The target was a bacterial zinc finger CHC2-type domain-containing protein.

Target sequence: MSQPSSLGVRDYYRRITSVDIGAVARELLKGRITQSSERALLCDCPNHQSLSKRSLNIMLDKQGWYCFGCGTGGDVLQLVEFVHTGCTTHGQSGRMPESHREARDFLAAMVGMPSLSHAGLSPEAIEEMERERRKSLRVFEALTSLADYSTRGCLQAPMRSTGSGRSTGSATR

Starting minibinder sequence: NPSSAEEENLKAVKKVKEIIEKAVKGGDEEEAAKELKKVLKKVPDDFGEALFKNLSDDQKSILFRLLMLAQ

Co-folded model of the target and the binder:
Amino acid sequence: MSQPSSLGVRDYYRRITSVDIGAVARELLKGRITQSSERALLCDCPNHQSLSKRSLNIMLDKQGWYCFGCGTGGDVLQLVEFVHTGCTTHGQSGRMPESHREARDFLAAMVGMPSLSHAGLSPEAIEEMERERRKSLRVFEALTSLADYSTRGCLQAPMRSTGSGRSTGSATR
Amino acid sequence: NPSSAEEENLKAVKKVKEIIEKAVKGGDEEEAAKELKKVLKKVPDDFGEALFKNLSDDQKSILFRLLMLAQ
């Protein structure tokens, strides 16, 4: 049950990411779902040339995804980002990259919510909410502080210039 | 040969389970994530079906955390 206005400000990401990842995947990956079961969708990844055409795994029971060809994964918001831009934003300090913001707004539209910039929040509240989301996406805080982290998809594009986390994925590995 | 490929996948699944167990027993999760990345570089890109079918719900949760650490 939501609280009055204060939880409304902090609930935006929770609301848009509560959508069933399977429903989002079926919309975004039409024609690429090669196998489905109660627990998973196995998909042909749009971001690498898959020999099996089953490399992108949508884990319905965990509401997450992982691509064994690209070596990256995440939640439903990061899935939208991945499908649309080839990038995944992970925890770092700094501003959210444009790939994240585009994916966020697209997912919001899919679920009938206004974009974050049109949600009636001050710029300061939006900035705090983005900062908090970035921290919740942080998976490799120790690795990020070592500055040797990279991901295959995001760091091959100029998108890594967004936010202080331009070193967001590591080029190593 | 499907039977041979299934056997190789099950060997890799066993190795992933060992990595998860080490992390559960107080091992360094960042080291476990690095070991996991090495294993996953050598598996076919359709490995997920064999892997997730053979893990408990708790093991899947730990695996997902390690996968995100490995990025």

All structures and binding effects described here were predicted by computation, and none was measured.

## Candidate 1

The first substitution was glutamine 71 to lysine, at the binder's C-terminus. Gln71 had hydrogen-bonded to the target's Thr72, His90 and Gly73 backbone, and rested against Phe140. Judged against the starting design, which served as the first baseline, the predicted effect was a large reduction in binding. The variant could not be placed reliably on the target. An amide both donates and accepts hydrogen bonds, whereas charged lysine only donates, which may have mattered.

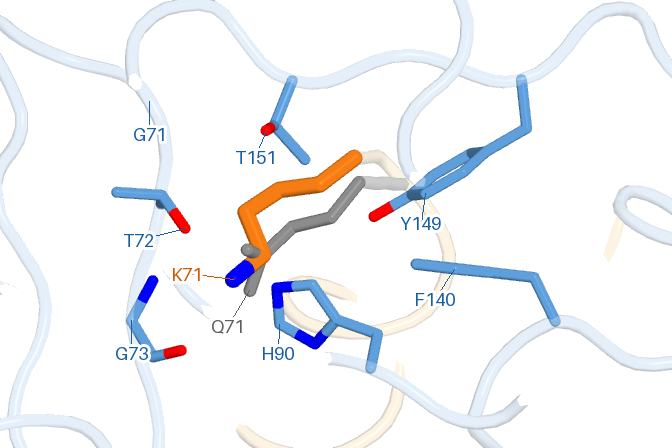
Glutamine 71 to lysine, overlaid on the baseline pose near target Thr72, Gly73, His90 and Phe140, with the old side chain gray, the new one orange and target residues blue. Throughout, dashed lines are the polar contacts of just the one model drawn; the discussion ignores those that don't recur across predictions.

## Candidate 2

In the binder's third helix, phenylalanine 47 to glutamate replaced a ring that lay against target Phe68. This was expected to weaken binding greatly, and no dependable complex emerged. Burying a carboxylate beside a hydrophobic ring is costly, a likely reason for the loss.

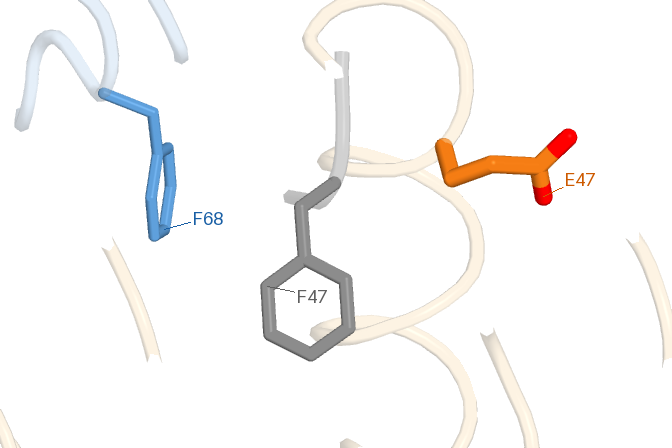
Phenylalanine 47 to glutamate, overlaid on the baseline pose beside target Phe68.

## Candidate 3

Phenylalanine 52 to glutamine altered the same helix, where Phe52 covered target Asn57, Met59 and Phe68. The variant was predicted to be far less able to bind, and its position was uncertain. A flexible polar amide probably could not replace the ring's broad nonpolar face.

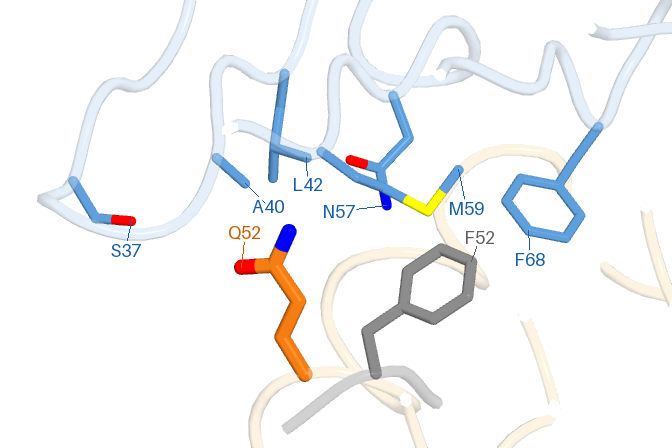
Phenylalanine 52 to glutamine, with target Asn57, Met59 and Phe68.

## Candidate 4

Three substitutions came together: leucine 40 to glutamine in helix 2, phenylalanine 47 to methionine, and glutamine 71 to tyrosine. Leu40 and Phe47 both touched target Phe68, while Gln71 made the terminal hydrogen bonds. The set made the binder bind much worse in the model, with no trustworthy arrangement. Two parts of the interface were disturbed at once, so blame could not be assigned.

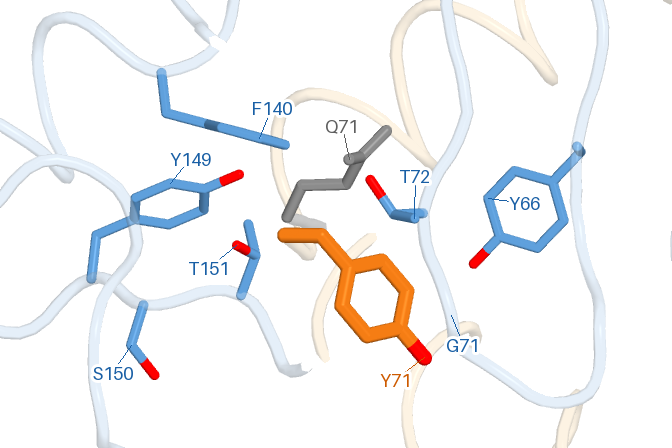
Glutamine 71 to tyrosine, overlaid on the baseline pose near target Tyr66, Thr72 and Phe140.

## Candidate 5

Glutamine 71 to arginine again changed the binder's partner for target Thr72, Gly73 and His90. Relative to the baseline, the computed effect on binding was a steep reduction, and the docking was unresolved. Like lysine, arginine is long, positive and unable to accept hydrogen bonds, suggesting that this site preferred a compact neutral amide.

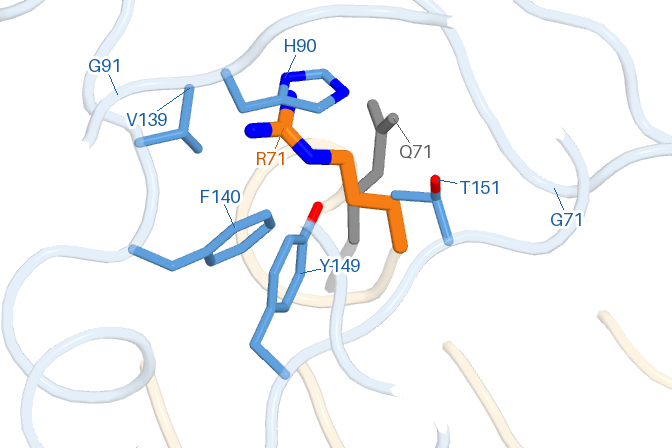
Glutamine 71 to arginine, overlaid on the baseline pose near target His90, Phe140 and Tyr149.

## Candidate 6

This candidate combined glutamate 30 to serine in helix 2 with leucine 67 to serine and alanine 70 to glutamate in helix 4. Glu30 had grazed target Leu143, Leu67 had leaned on target Tyr66, and Ala70 had no lasting partner. The combination was expected to weaken binding severely, and it gave no credible binding mode. Losing leucine's hydrophobic contact was a plausible cause, though it was not isolated here.

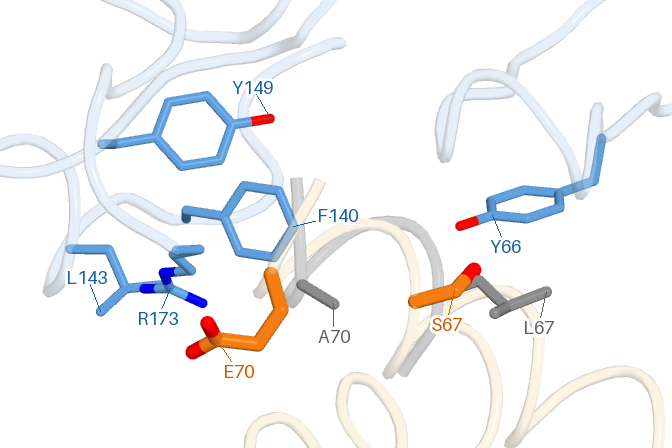
Leucine 67 to serine and alanine 70 to glutamate, overlaid on the baseline pose near target Tyr66, Phe140 and Leu143.

## Candidate 7

Glutamate 6 to aspartate shortened a side chain in the binder's first helix that had no steady contact with the target. The variant was predicted to be better able to bind, and it became the baseline. The binder shifted on the target, but Asp6 also stayed out of the interface, so the contacts did not explain the gain.

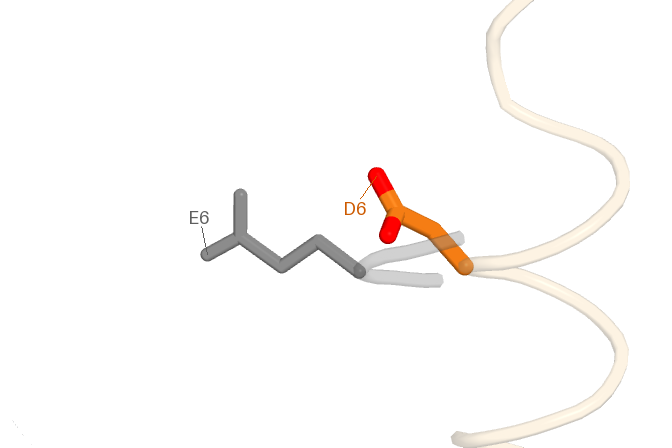
Glutamate 6 to aspartate, with no target residue close enough to draw.

## Candidate 8

The substitutions were glutamate 49 to serine and alanine 50 to proline in helix 3, plus leucine 67 to lysine. Glu49 had touched target Leu42 and formed a salt bridge with Arg54, Ala50 had no regular partner, and Leu67 met target Tyr66. Together they made predicted binding far worse and left the placement in doubt. The lost acid, a helix-straining proline or a charge beside Tyr66 could each have contributed.

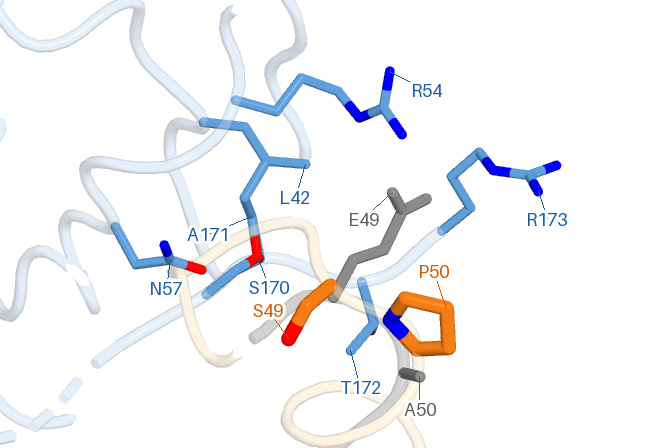
Glutamate 49 to serine and alanine 50 to proline, overlaid on the baseline pose near target Leu42, Arg54 and Asn57.

## Candidate 9

Phenylalanine 52 to glutamine was tried again, now alongside Asp6, with the ring still covering target Asn57, Met59 and Phe68. Against this baseline too, the modelled effect was a large reduction in binding, without a well-defined complex. The repeat supported the inference that this patch needed a large hydrophobic side chain.

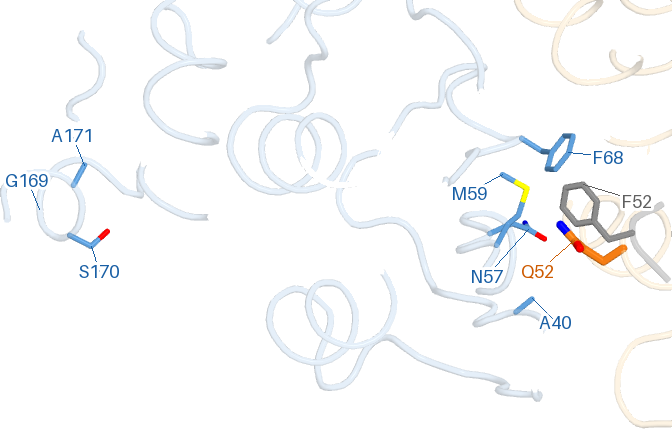
Phenylalanine 52 to glutamine, with target Ala40, Asn57, Met59 and Phe68.

## Candidate 10

Leucine 67 to threonine changed only the binder residue lying against target Tyr66. It was expected to weaken binding sharply, and no reliable fit was found. Threonine is shorter, more polar and less suited to helices. Together with the serine and lysine variants, it pointed to a need for nonpolar bulk here.

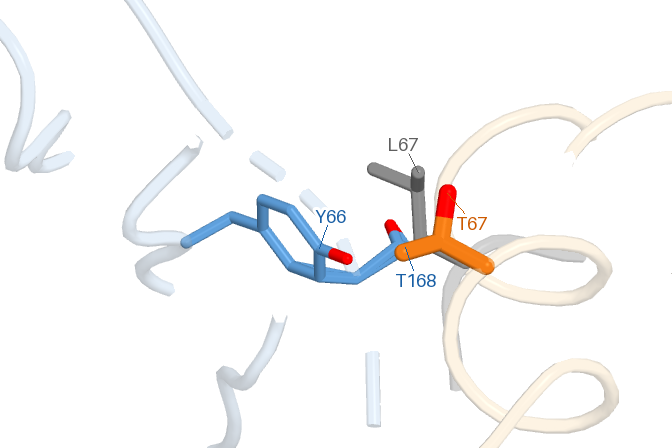
Leucine 67 to threonine, overlaid on the baseline pose near target Tyr66.

## Candidate 11

Glutamate 30 to phenylalanine replaced a binder acid that only brushed target Thr144 and Leu146. The variant was predicted to be better able to bind, and Phe30 joined Asp6 in the baseline. The binder moved, and the new ring settled against target Leu143. Exchanging a peripheral acid for a hydrophobic contact may have helped, although the movement complicated that reading.

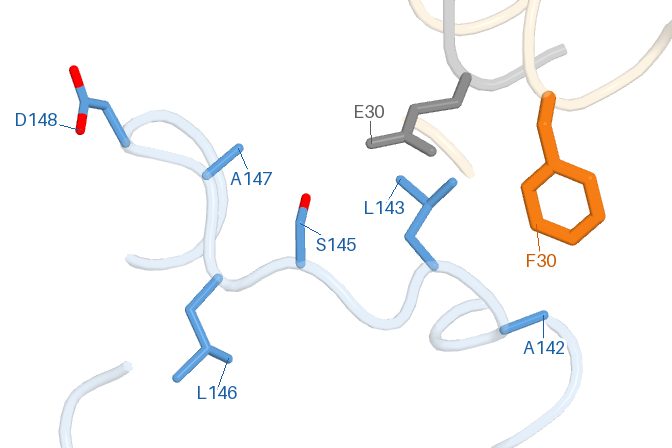
Glutamate 30 to phenylalanine, with target Leu143, Leu146 and Asp148.

## Candidate 12

Phenylalanine 30 to aspartate was combined with glutamate 49 to lysine and phenylalanine 52 to methionine. On the target, Phe30 had touched Leu143, Glu49 had engaged Leu42 and Arg54, and Phe52 had covered Asn57, Met59 and Phe68. The trio made computed binding much worse, with no convincing orientation. Lysine might have repelled Arg54, but two rings were also lost, so no single cause stood out.

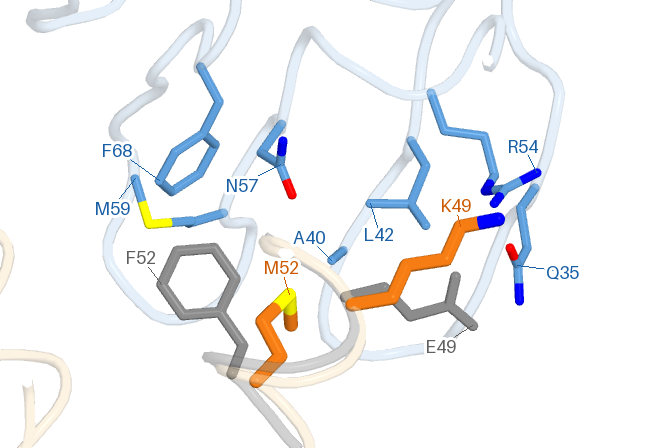
Phenylalanine 52 to methionine and glutamate 49 to lysine, overlaid on the baseline pose near target Leu42, Arg54, Met59 and Phe68.

## Candidate 13

Aspartate 57 to serine, early in the binder's fourth helix, removed a negative charge close to the like-charged target Asp61. Compared with the baseline, the predicted effect on binding was a large reduction, and the complex was poorly determined. Relieving repulsion should have helped, so this contact did not explain the result. The acid may have been useful for attracting target Arg39 and Lys62, both its partners in the starting design.

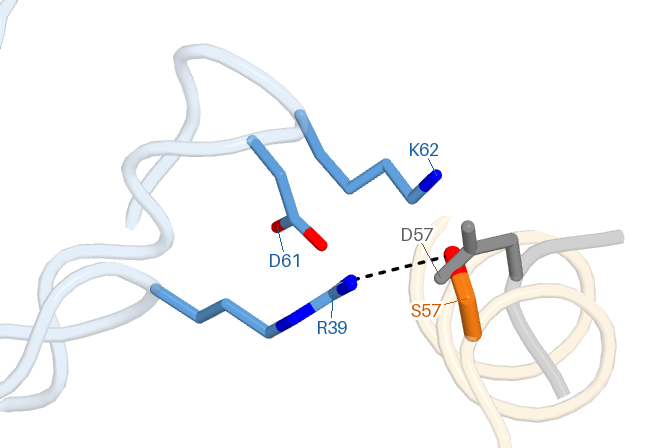
Aspartate 57 to serine, with target Arg39, Asp61 and Lys62.

## Candidate 14

Phenylalanine 30 to leucine and lysine 37 to tryptophan, both in helix 2, accompanied glutamine 71 to tyrosine. Phe30 had rested on target Leu143, Lys37 had skimmed target Tyr149, and Gln71 had contacted target Thr72, Gly73 and His90. The set was expected to weaken binding greatly and yielded no secure placement. Every replacement of Gln71 had fared poorly, making it a suspect, but tyrosine was never tested alone.

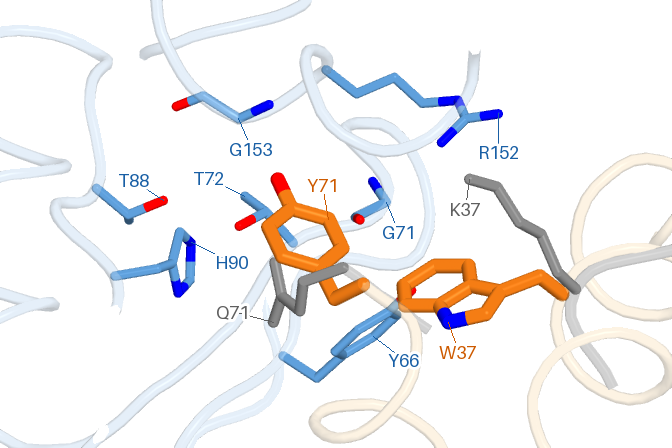
Glutamine 71 to tyrosine and lysine 37 to tryptophan, overlaid on the baseline pose near target Tyr66, Thr72 and His90.

## Candidate 15

This candidate carried glutamate 29 to tyrosine and phenylalanine 30 to arginine in helix 2, and lysine 60 to methionine in helix 4. Glu29 had no persistent contact, and Phe30 touched target Leu143. Lys60 formed a salt bridge with target Asp61 but sat near the positive Arg39. The variant was predicted to be better able to bind, and all three substitutions entered the baseline.

In a shifted pose, Tyr29 lay against target Thr144, Arg30 just reached Leu155, and Met60 lightly touched Arg39 and Lys62. The binder's Phe52 left target Phe68 and gained Ala40 and Leu42. The new tyrosine contact, reduced repulsion or this repacking could have helped, but none was isolated. A ring at position 30 was evidently dispensable in this setting.

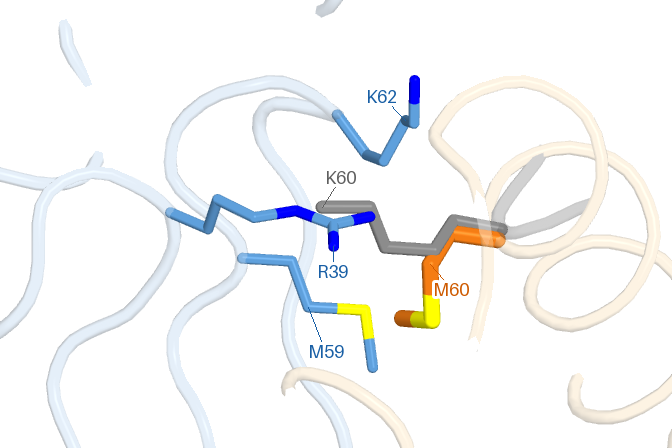
Lysine 60 to methionine, with the previous binder overlaid on the new pose, near target Arg39, Met59 and Lys62.

## Candidate 16

Aspartate 57 to glutamate lengthened a binder acid that sat near target Asp61 and now held Lys62 through a salt bridge and a hydrogen bond from its own backbone. Predicted binding was about the same, so the baseline kept Asp57. The pose shifted, the backbone bond disappeared and the binder's Leu40 gained contact with target Tyr66. Glu57 preserved the salt bridge, suggesting that charge mattered more than length.

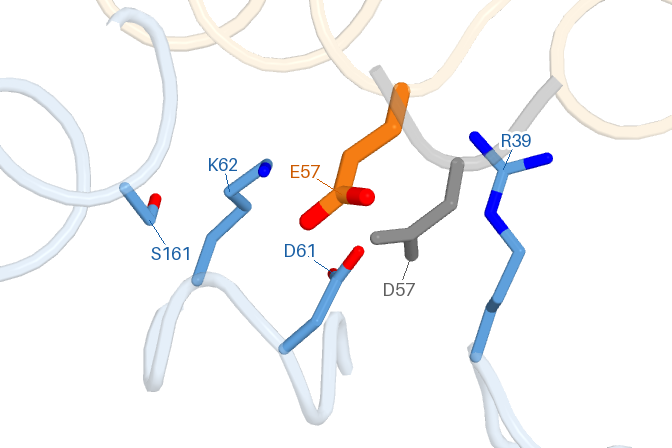
Aspartate 57 to glutamate, with target Arg39, Asp61 and Lys62.

## Candidate 17

Aspartate 46 to threonine changed the binder loop before helix 3, where Asp46 touched target Ser52 and formed a salt bridge with Arg54. Judged against the baseline, the computed effect was a large reduction in binding. Thr46 made only glancing contact with either residue. As the binder moved, its Asp45 traded a hydrogen bond to target His48 for one to the Leu51 backbone. Losing the charge pair probably loosened this polar cluster.

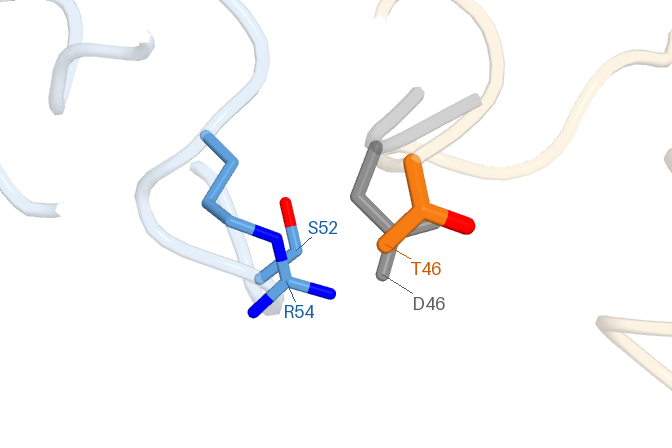
Aspartate 46 to threonine, with target Ser52 and Arg54.

## Candidate 18

Glutamate 49 to asparagine, leucine 51 to isoleucine and aspartate 57 to phenylalanine were made together. On the target, Glu49 had engaged Leu42 and Arg54, helix 3's Leu51 had touched Phe68, and Asp57 had paired with Lys62. The set was expected to weaken binding greatly. Asn49 kept only Leu42, Ile51 had no stable contact, and Phe57 lay against Asp61 and Lys62. The lost salt bridges and hydrophobic contact probably outweighed the new packing, though their shares were unknown.

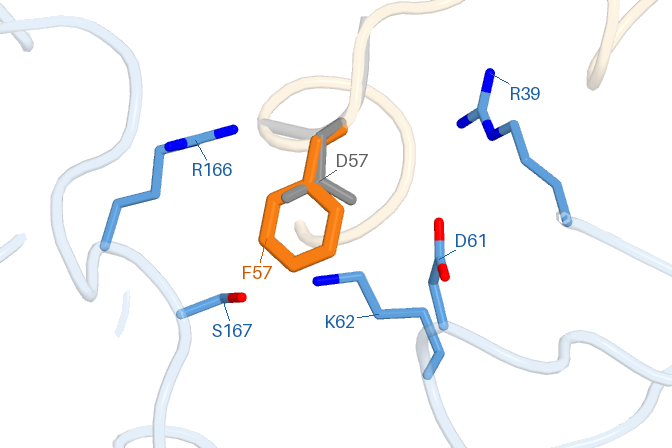
Aspartate 57 to phenylalanine, with the previous binder overlaid on the new pose, near target Arg39, Asp61 and Lys62.

## What the predictions favored

The best design was candidate 15, carrying Asp6, Tyr29, Arg30 and Met60. It was predicted to bind far better than the starting design, with a confidently modelled interface.

Final sequence: NPSSADEENLKAVKKVKEIIEKAVKGGDYREAAKELKKVLKKVPDDFGEALFKNLSDDQMSILFRLLMLAQ

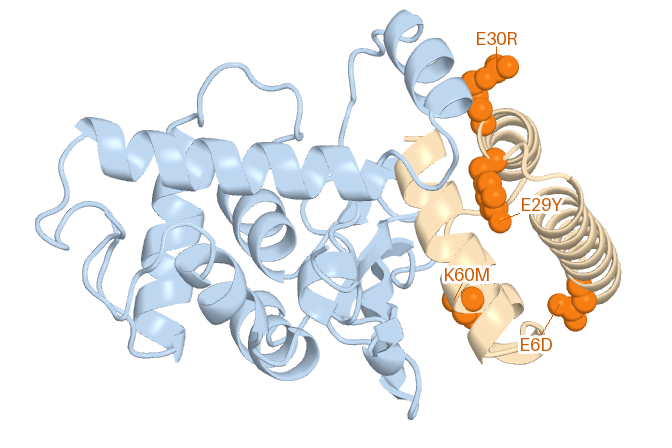
The final complex, with the target pale blue, the binder pale orange and side chains differing from the start as orange spheres.

The predictions favored a hydrophobic center. The binder's Leu40, Phe47, Leu51 and Leu67 gathered around target Phe68, with Leu67 also meeting Tyr66, while Phe52 covered target Ala40, Leu42, Asn57 and Met59. Binder Phe64 and Met68 extended this surface but were never varied.

Around that center, the models favored acids at binder positions 46 and 49 facing target Arg54, and either acid at 57 facing Lys62, although position 49 was only changed in combinations. Binder Asp45 hydrogen-bonded to target His48, Ser50 and Ser52, and the neutral amide of Gln71 suited target Thr72 and Gly73. Binder positions 29, 30 and 60 offered room for change at the edge.

The changes to avoid, by these predictions, were polar or charged side chains at binder positions 47, 52 and 67, loss of the acid at 46 or 57, and a long positive side chain at 71.